A glutamate on a surface helix of bacterial arsenate reductase sits at the center of this site, approached by side chains from three helices of an 82-residue minibinder. Nothing here has been tested in the laboratory: the structures and all effects on binding are a model's predictions.

Target sequence: MKATIWHNPKCGTSRNTLAILEAREDIDLTVVEYLKTPPSRDKLAQLYRDAGMSPREGLRLRGTDAAERGLPDAGDDQVLDAMADDPRLIERPLVETEKGVRLCRPKEAVDEIL

Starting binder: GETDKDLVKITGLMMARYARRNPKKAERFAKNPDVIIGLFDIMKEVRELIAKDPKKQAEFLKKAKTFRGMFDFYLKLDKESQ

Co-folded model of the target and the binder:
């Protein structure tokens, strides 16, 4: 089964989710360090749509300026544009498999798409 | 501590079994420090969660012969929000 994780090496939840995925023998995993290779706006939109999430629900508030910029109250387009411009605003890890997309916070959410 | 030494031994045995069955993935796996850190963090969390539960400890020892068994045990054990 093909899968992709948008990974941050400095995030404990991201590392734990990565370990779960890498240890599965049945997964062909692509690891994207999204701070170095940011997803496009269109890719972010697709990920949140397939996760059943608004882009706002994927905002990283902790340690960012999202709240000061009014992003939690902004429309989807404004939030997606901001995330594409500054990937630090993207909560992680997002995981996409052939079964769907989940924001794996908590890491146990990954089980829903394995 | 001494329990950390046991954790390293258990992880090493799982890694050896994994590598025999999955040489290409094991090579990628062993070279990625994020994966190694994540594995030990999960193993430490499991040990803490089952520390006072002998039935879960026995189940863990049966499941932790492979990474798949260990992670399946872990995911069922800790399904709640952090």
């Amino acid at each position: 089964m093909k899968a992709t994780i948008w990974h941050n090496p400095k995030c404990g939840t991201s590392r734990n989710t990565l370990a779960i995925l890498e240890a599965r023998e049945d997964i062909d995993l692509t690891v994207v360090e999204y701070l170095k290779t940011p997803p496009s706006r269109d890719k972010l939109a697709q990920l949140y749509r397939d996760a059943g999430m608004s882009p706002r629900e994927g905002l990283r508030l902790r340690g960012t300026d999202a709240a000061e910029r009014g992003l939690p109250d902004a429309g989807d387009d404004q939030v997606l544009d901001a995330m594409a411009d500054d990937p630090r605003l993207i909560e992680r890890p997002l995981v996409e498999t052939e079964k769907g997309v989940r924001l794996c916070r908590p890491k146990e959410a990954v089980d829903e798409i394995l | 501590g001494e329990t950390d030494k046991d954790l390293v031994k258990i992880t090493g045995l799982m890694m050896a079994r994994y590598a025999r069955r999955n040489p290409k993935k094991a090579e990628r796996f062993a070279k990625n420090p994020d994966v190694i850190i994540g594995l030990f963090d999960i193993m430490k969390e499991v040990r803490e969660l089952i520390a006072k539960d002998p039935k879960k400890q026995a189940e863990f020892l049966k499941k932790a012969k492979t990474f798949r068994g260990m992670f399946d045990f872990y995911l069922k054990l800790d399904k709640e929000s952090q």

That glutamate, target E22, shares its helix with the nonpolar L18, A19, I20 and A23. The target's H7 and P9 lie to one side, and its charged K107, E108 and D111 to the other. Each mutant is compared with the parent sequence, meaning the best design up to that point.

L75Q, in binder helix 5, is inferior by the score. The leucine rests against target I20, E108 and D111, and the mutant cannot be placed reliably. A polar amide may be a poor substitute for hydrocarbon beside I20.

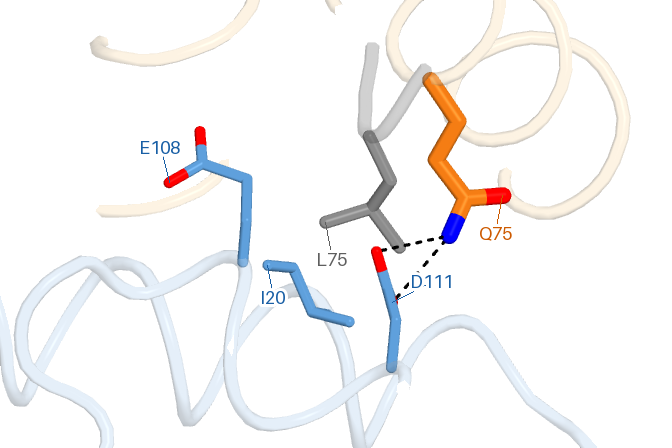
Binder L75Q is shown with the old side chain gray, the new one orange, and target I20, E108 and D111 blue. Throughout, dashed lines are the polar contacts of just the one model drawn; the text follows the consensus of the predictions, so the two can differ.

With D34H in helix 3, the binder is far inferior. The aspartate hydrogen-bonds to target H7 and fits against H7, P9 and R15. No dependable pose emerges with histidine, which suggests that a short carboxylate suits this spot near an arginine better than a ring does.

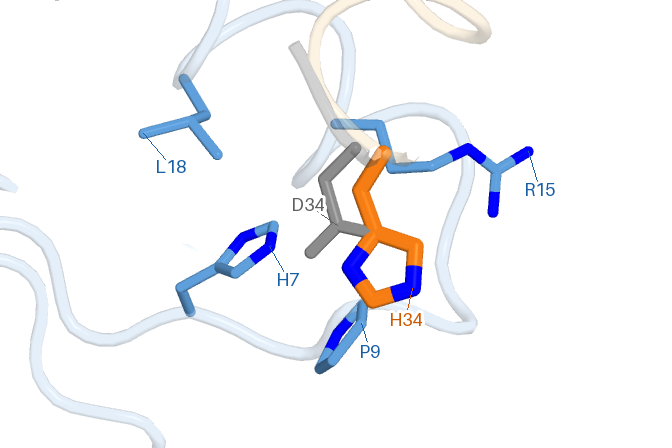
Binder D34H appears beside target H7, P9, R15 and L18.

V35W+D72Q+D78R+E80F scores as inferior to the parent sequence. Binder V35 nestles against target L18, A19 and E22, while binder D78 lies near the like-charged target E108, and binder D72 and E80 make no steady contact. The mutant's placement is uncertain. Crowding by tryptophan is plausible, but the four swaps cannot be separated.

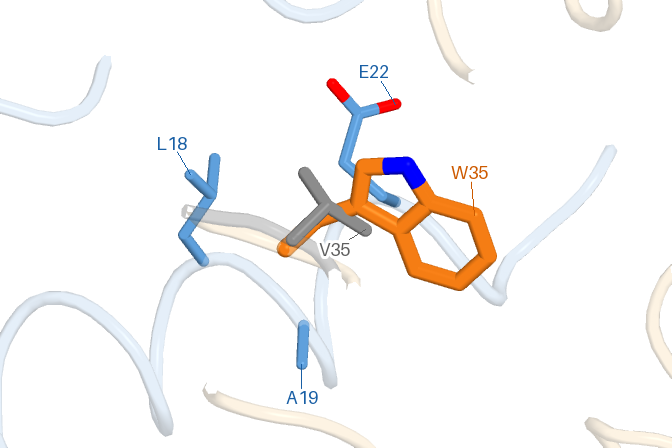
The binder's V35W swap is drawn with target L18, A19 and E22.

The mutant Y18R+R21K+L39K+D78N is far inferior by the score. In helix 1, binder Y18 hydrogen-bonds to the backbone of target E22 and leans on A23, and binder R21 forms a salt bridge with target E25. Binder L39 only grazes target A19, though a charge there might be costly. Without a trustworthy pose, the cause stays open.

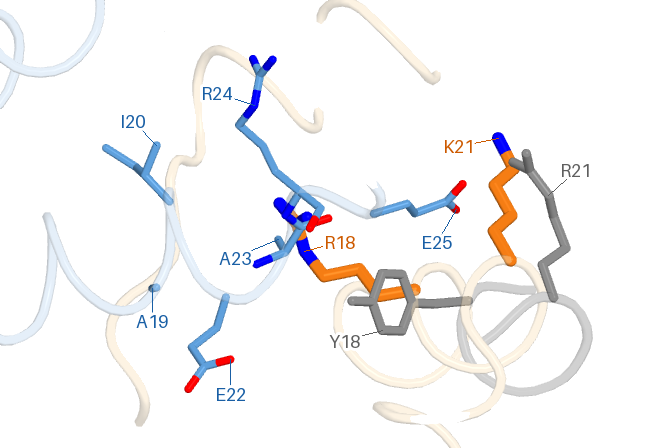
Binder Y18R+R21K is laid onto the parent's pose, near target A19, E22, A23 and E25.

D34Y leaves the binder far inferior to its parent. As with histidine, the model finds no convincing arrangement to replace the aspartate's contacts with target H7, P9 and R15. Both rings add bulk and remove a negative charge, and either change could be responsible.

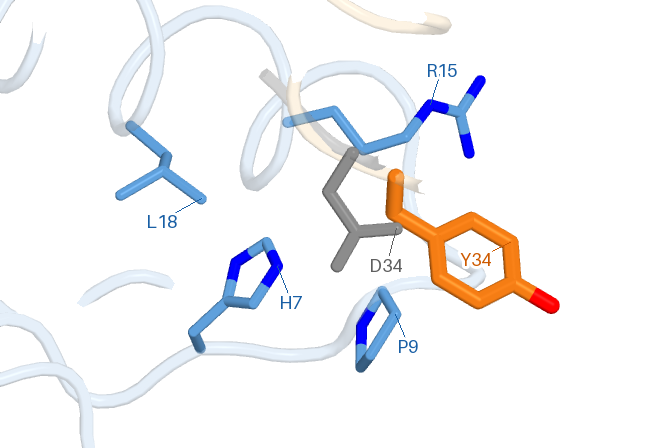
Binder D34Y is shown among target H7, P9, R15 and L18.

F71I, in helix 5, is far superior by the score and becomes the parent sequence. Phenylalanine covers target A19, I20 and A23, whereas isoleucine touches only I20 and A23. Binder F67 now reaches target A19, and binder K25 trades backbone hydrogen bonds at target R24 and I27 for a salt bridge with E22. The smaller side chain may let the binder settle more comfortably against the target helix.

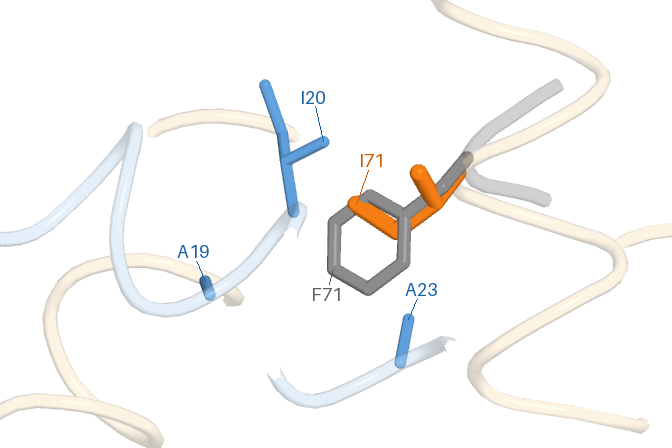
Binder F71I faces target A19, I20 and A23.

V35L, in helix 3, proves far inferior. Valine contacts target L18 and E22 in this parent, while leucine contacts A19 and E22, and binder I42 loses touch with target I20. Although binder K25 regains its two backbone bonds, the extra carbon seems enough to disturb the seating of helix 3.

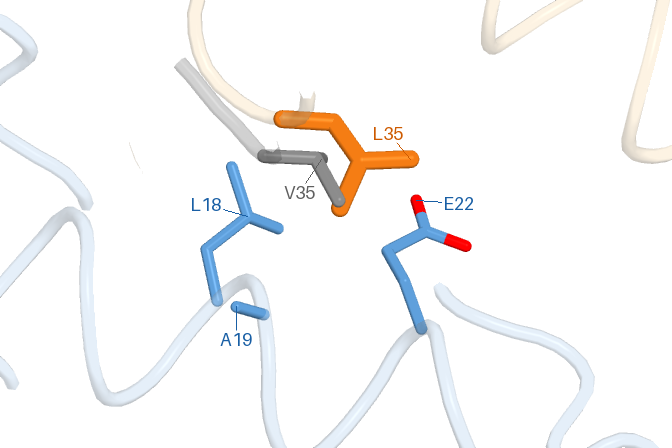
Binder V35L is pictured against target L18, A19 and E22.

By the score, D78K in helix 5 is superior, and it is carried forward. The aspartate has no steady target contact in this parent, but lysine lies along target E108 and forms a salt bridge with it. Binder Y74 meanwhile loses its hydrogen bond to target K107. A longer, nonacidic side chain probably suits the neighborhood of E108.

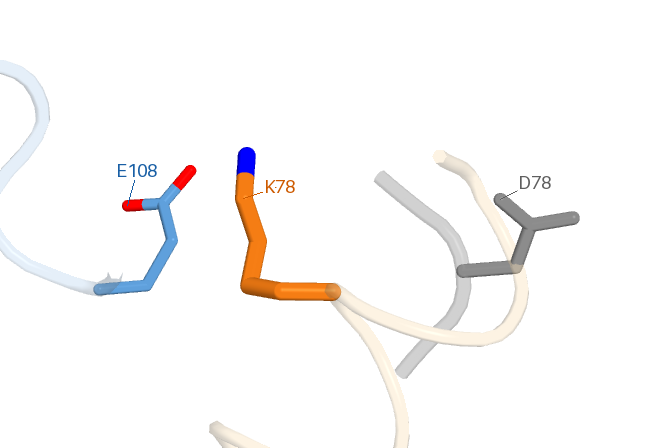
Binder D78K is shown with target E108.

T11F+Y18L+F29I+Y74F is superior as a set, and all four swaps join the parent sequence. Binder position 11 makes no steady contact either way. Binder L18 keeps the tyrosine's contact with target E25 but lacks its bond to the E22 backbone, and binder I29 merely brushes target E22, where phenylalanine packed. Binder F74 stays against target K107 without the hydroxyl that bonded to E108. Binder K25 gains hydrogen bonds to the backbone of target E22 and R24, which may compensate, but no single swap can take the credit.

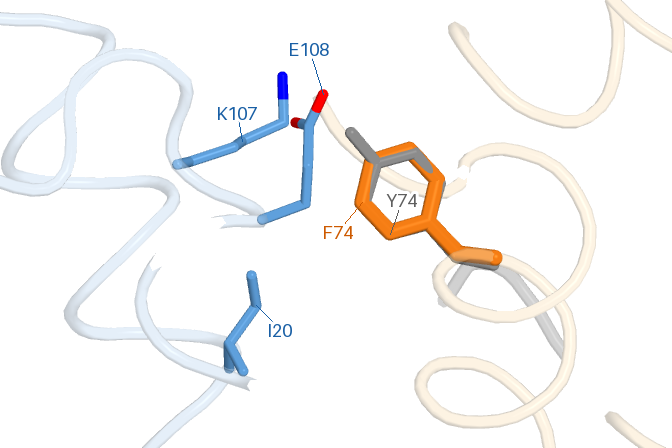
The binder's Y74F swap appears with target I20, K107 and E108.

For N22G+K25M+L75S+K78R, the result is far inferior. In the parent, binder N22 hydrogen-bonds to target E25, binder K25 engages target E22 and R24, and binder L75 and K78 both meet target E108. The mutant has no reliable pose. Glycine and methionine cannot reproduce those polar side-chain bonds, and serine offers little packing surface, so several losses may add up.

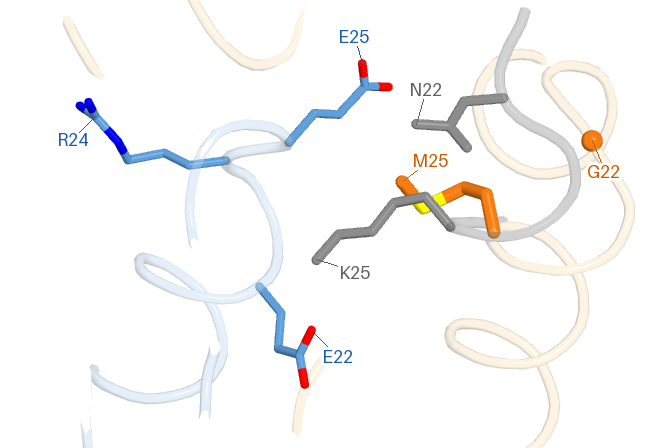
Binder N22G+K25M is drawn near target E22, R24 and E25.

R28N, in helix 2, is about level with the parent sequence and is not kept. Arginine makes a salt bridge with target E22 and a hydrogen bond to the backbone of target L29, whereas asparagine holds no steady contact. The contacts do not explain so little change, though binder K25 may already satisfy the glutamate.

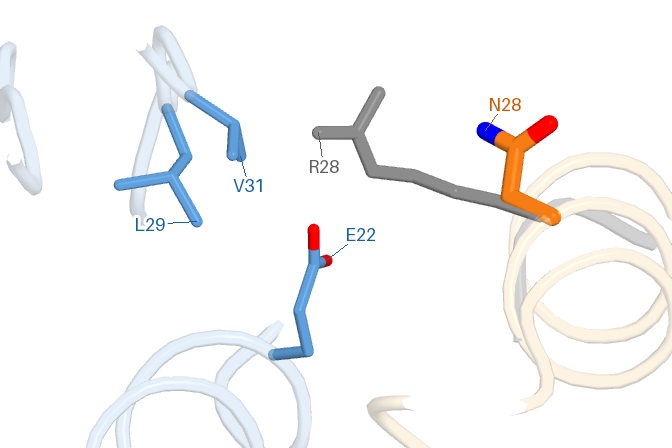
Binder R28N is shown alongside target E22, L29 and V31.

K78F scores about the same as the parent, so lysine stays. Phenylalanine still lies against target E108 without a salt bridge, and binder F74 now touches that glutamate too. The earlier gain at binder position 78 may therefore owe more to packing, or to removing the aspartate, than to positive charge.

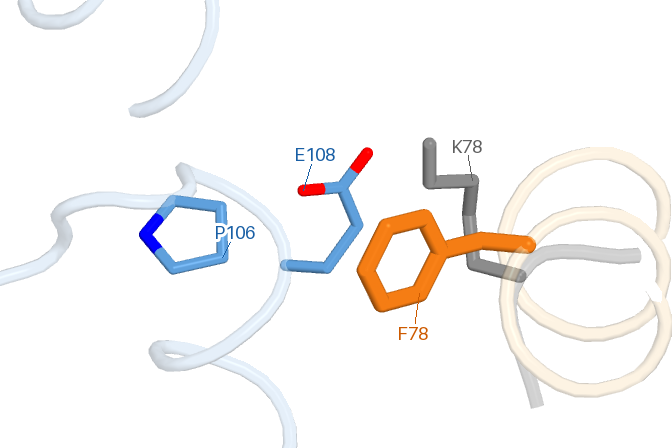
Binder K78F appears next to target P106 and E108.

The V35D mutant is far inferior by the score. Aspartate gives up the valine's contact with target L18 and puts a negative charge beside target E22. Since leucine also fares badly, this position appears to need both compact shape and nonpolar character.

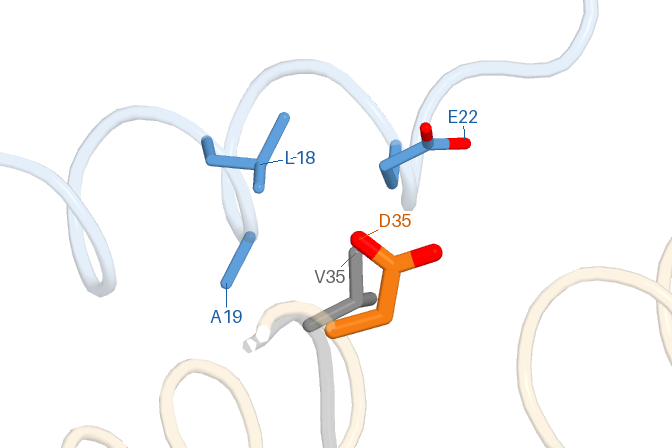
Binder D35D's position is shown for the V35D swap, with target L18, A19 and E22.

L39F, in helix 3, makes little difference to the score and is not adopted. Leucine touches target A19 in this parent, and the ring extends that contact to A23. There seems to be room here for a larger nonpolar group, but no clear reward.

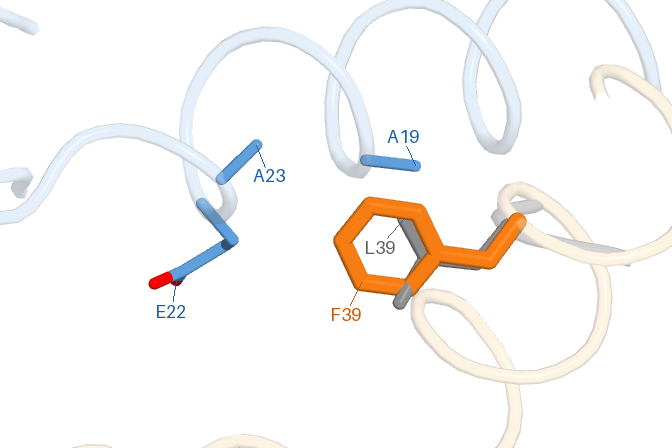
Binder L39F is pictured with target A19, E22 and A23.

D34L+I42F+R68P+I71E comes out far inferior. The swaps alter binder D34 at target H7, binder I42 at target N16 and I20, binder R68 at target R24, and binder I71 at target I20 and A23. The new contacts cannot be assigned with confidence. A lost hydrogen bond, added bulk, proline within a helix and a charge on a nonpolar patch are all possible causes.

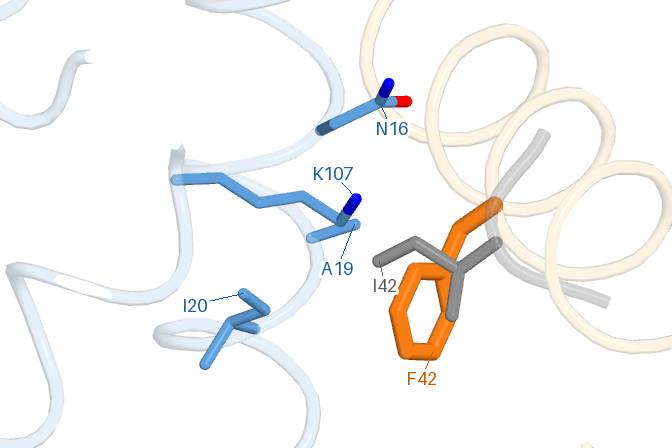
The binder's I42F swap is shown amid target N16, A19, I20 and K107.

With R28H+D34E+R68E+I71F, the design is far inferior to the parent sequence. Binder H28 hydrogen-bonds to target E22 in place of the salt bridge, binder E68 scarcely reaches target R24, and binder F71 touches the same residues as isoleucine. Binder E34 keeps the bond to target H7 but shifts its packing from H7, P9 and R15 to L18, while binder I37 and D41 lose target R15 and N16, respectively. The longer acid and the reversal of F71I are both reasonable suspects, though neither is isolated here.

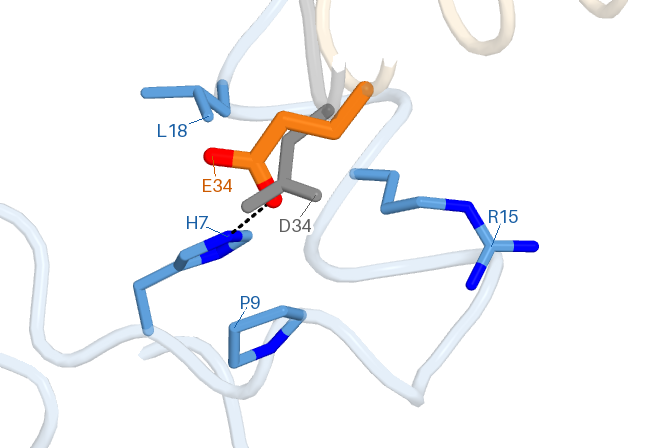
The binder's D34E swap is drawn with target H7, P9, R15 and L18.

The best design overall is T11F+Y18L+F29I+F71I+Y74F+D78K, which is far superior to the start by the score and has a confidently predicted interface.

Final binder: GETDKDLVKIFGLMMARLARRNPKKAERIAKNPDVIIGLFDIMKEVRELIAKDPKKQAEFLKKAKTFRGMIDFFLKLKKESQ

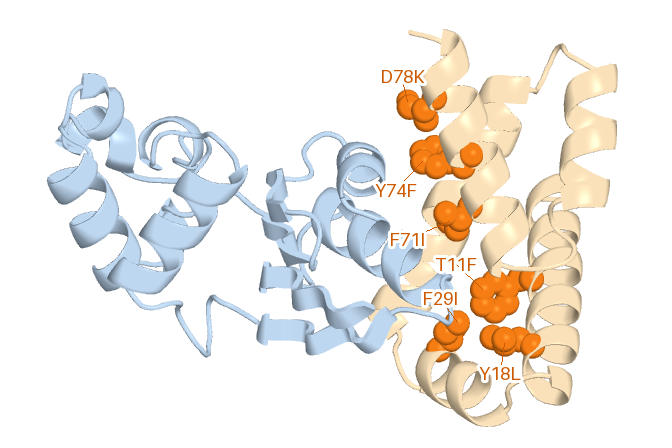
The whole final complex shows the target in pale blue and the binder in pale orange, with side chains that differ from the start as orange spheres.

The predictions favor a binder that meets the target's central helix with compact nonpolar side chains: isoleucine at binder position 71 against target I20 and A23, and valine at binder position 35 against target L18 and E22. They also favor aspartate at binder position 34, beside target H7, P9 and R15. Along helix 5, they prefer leucine to glutamine at 75 and a long, nonacidic residue at 78, where lysine and phenylalanine serve about equally against target E108.

Binder R21, N22 and K25 supply the modelled polar contacts around target E22 and E25, although none is tested alone. Binder positions 28 and 39 look more forgiving. The changes to avoid, on these predictions, are a ring at binder position 34, extra bulk or a negative charge at 35, and a return to phenylalanine at 71 or aspartate at 78.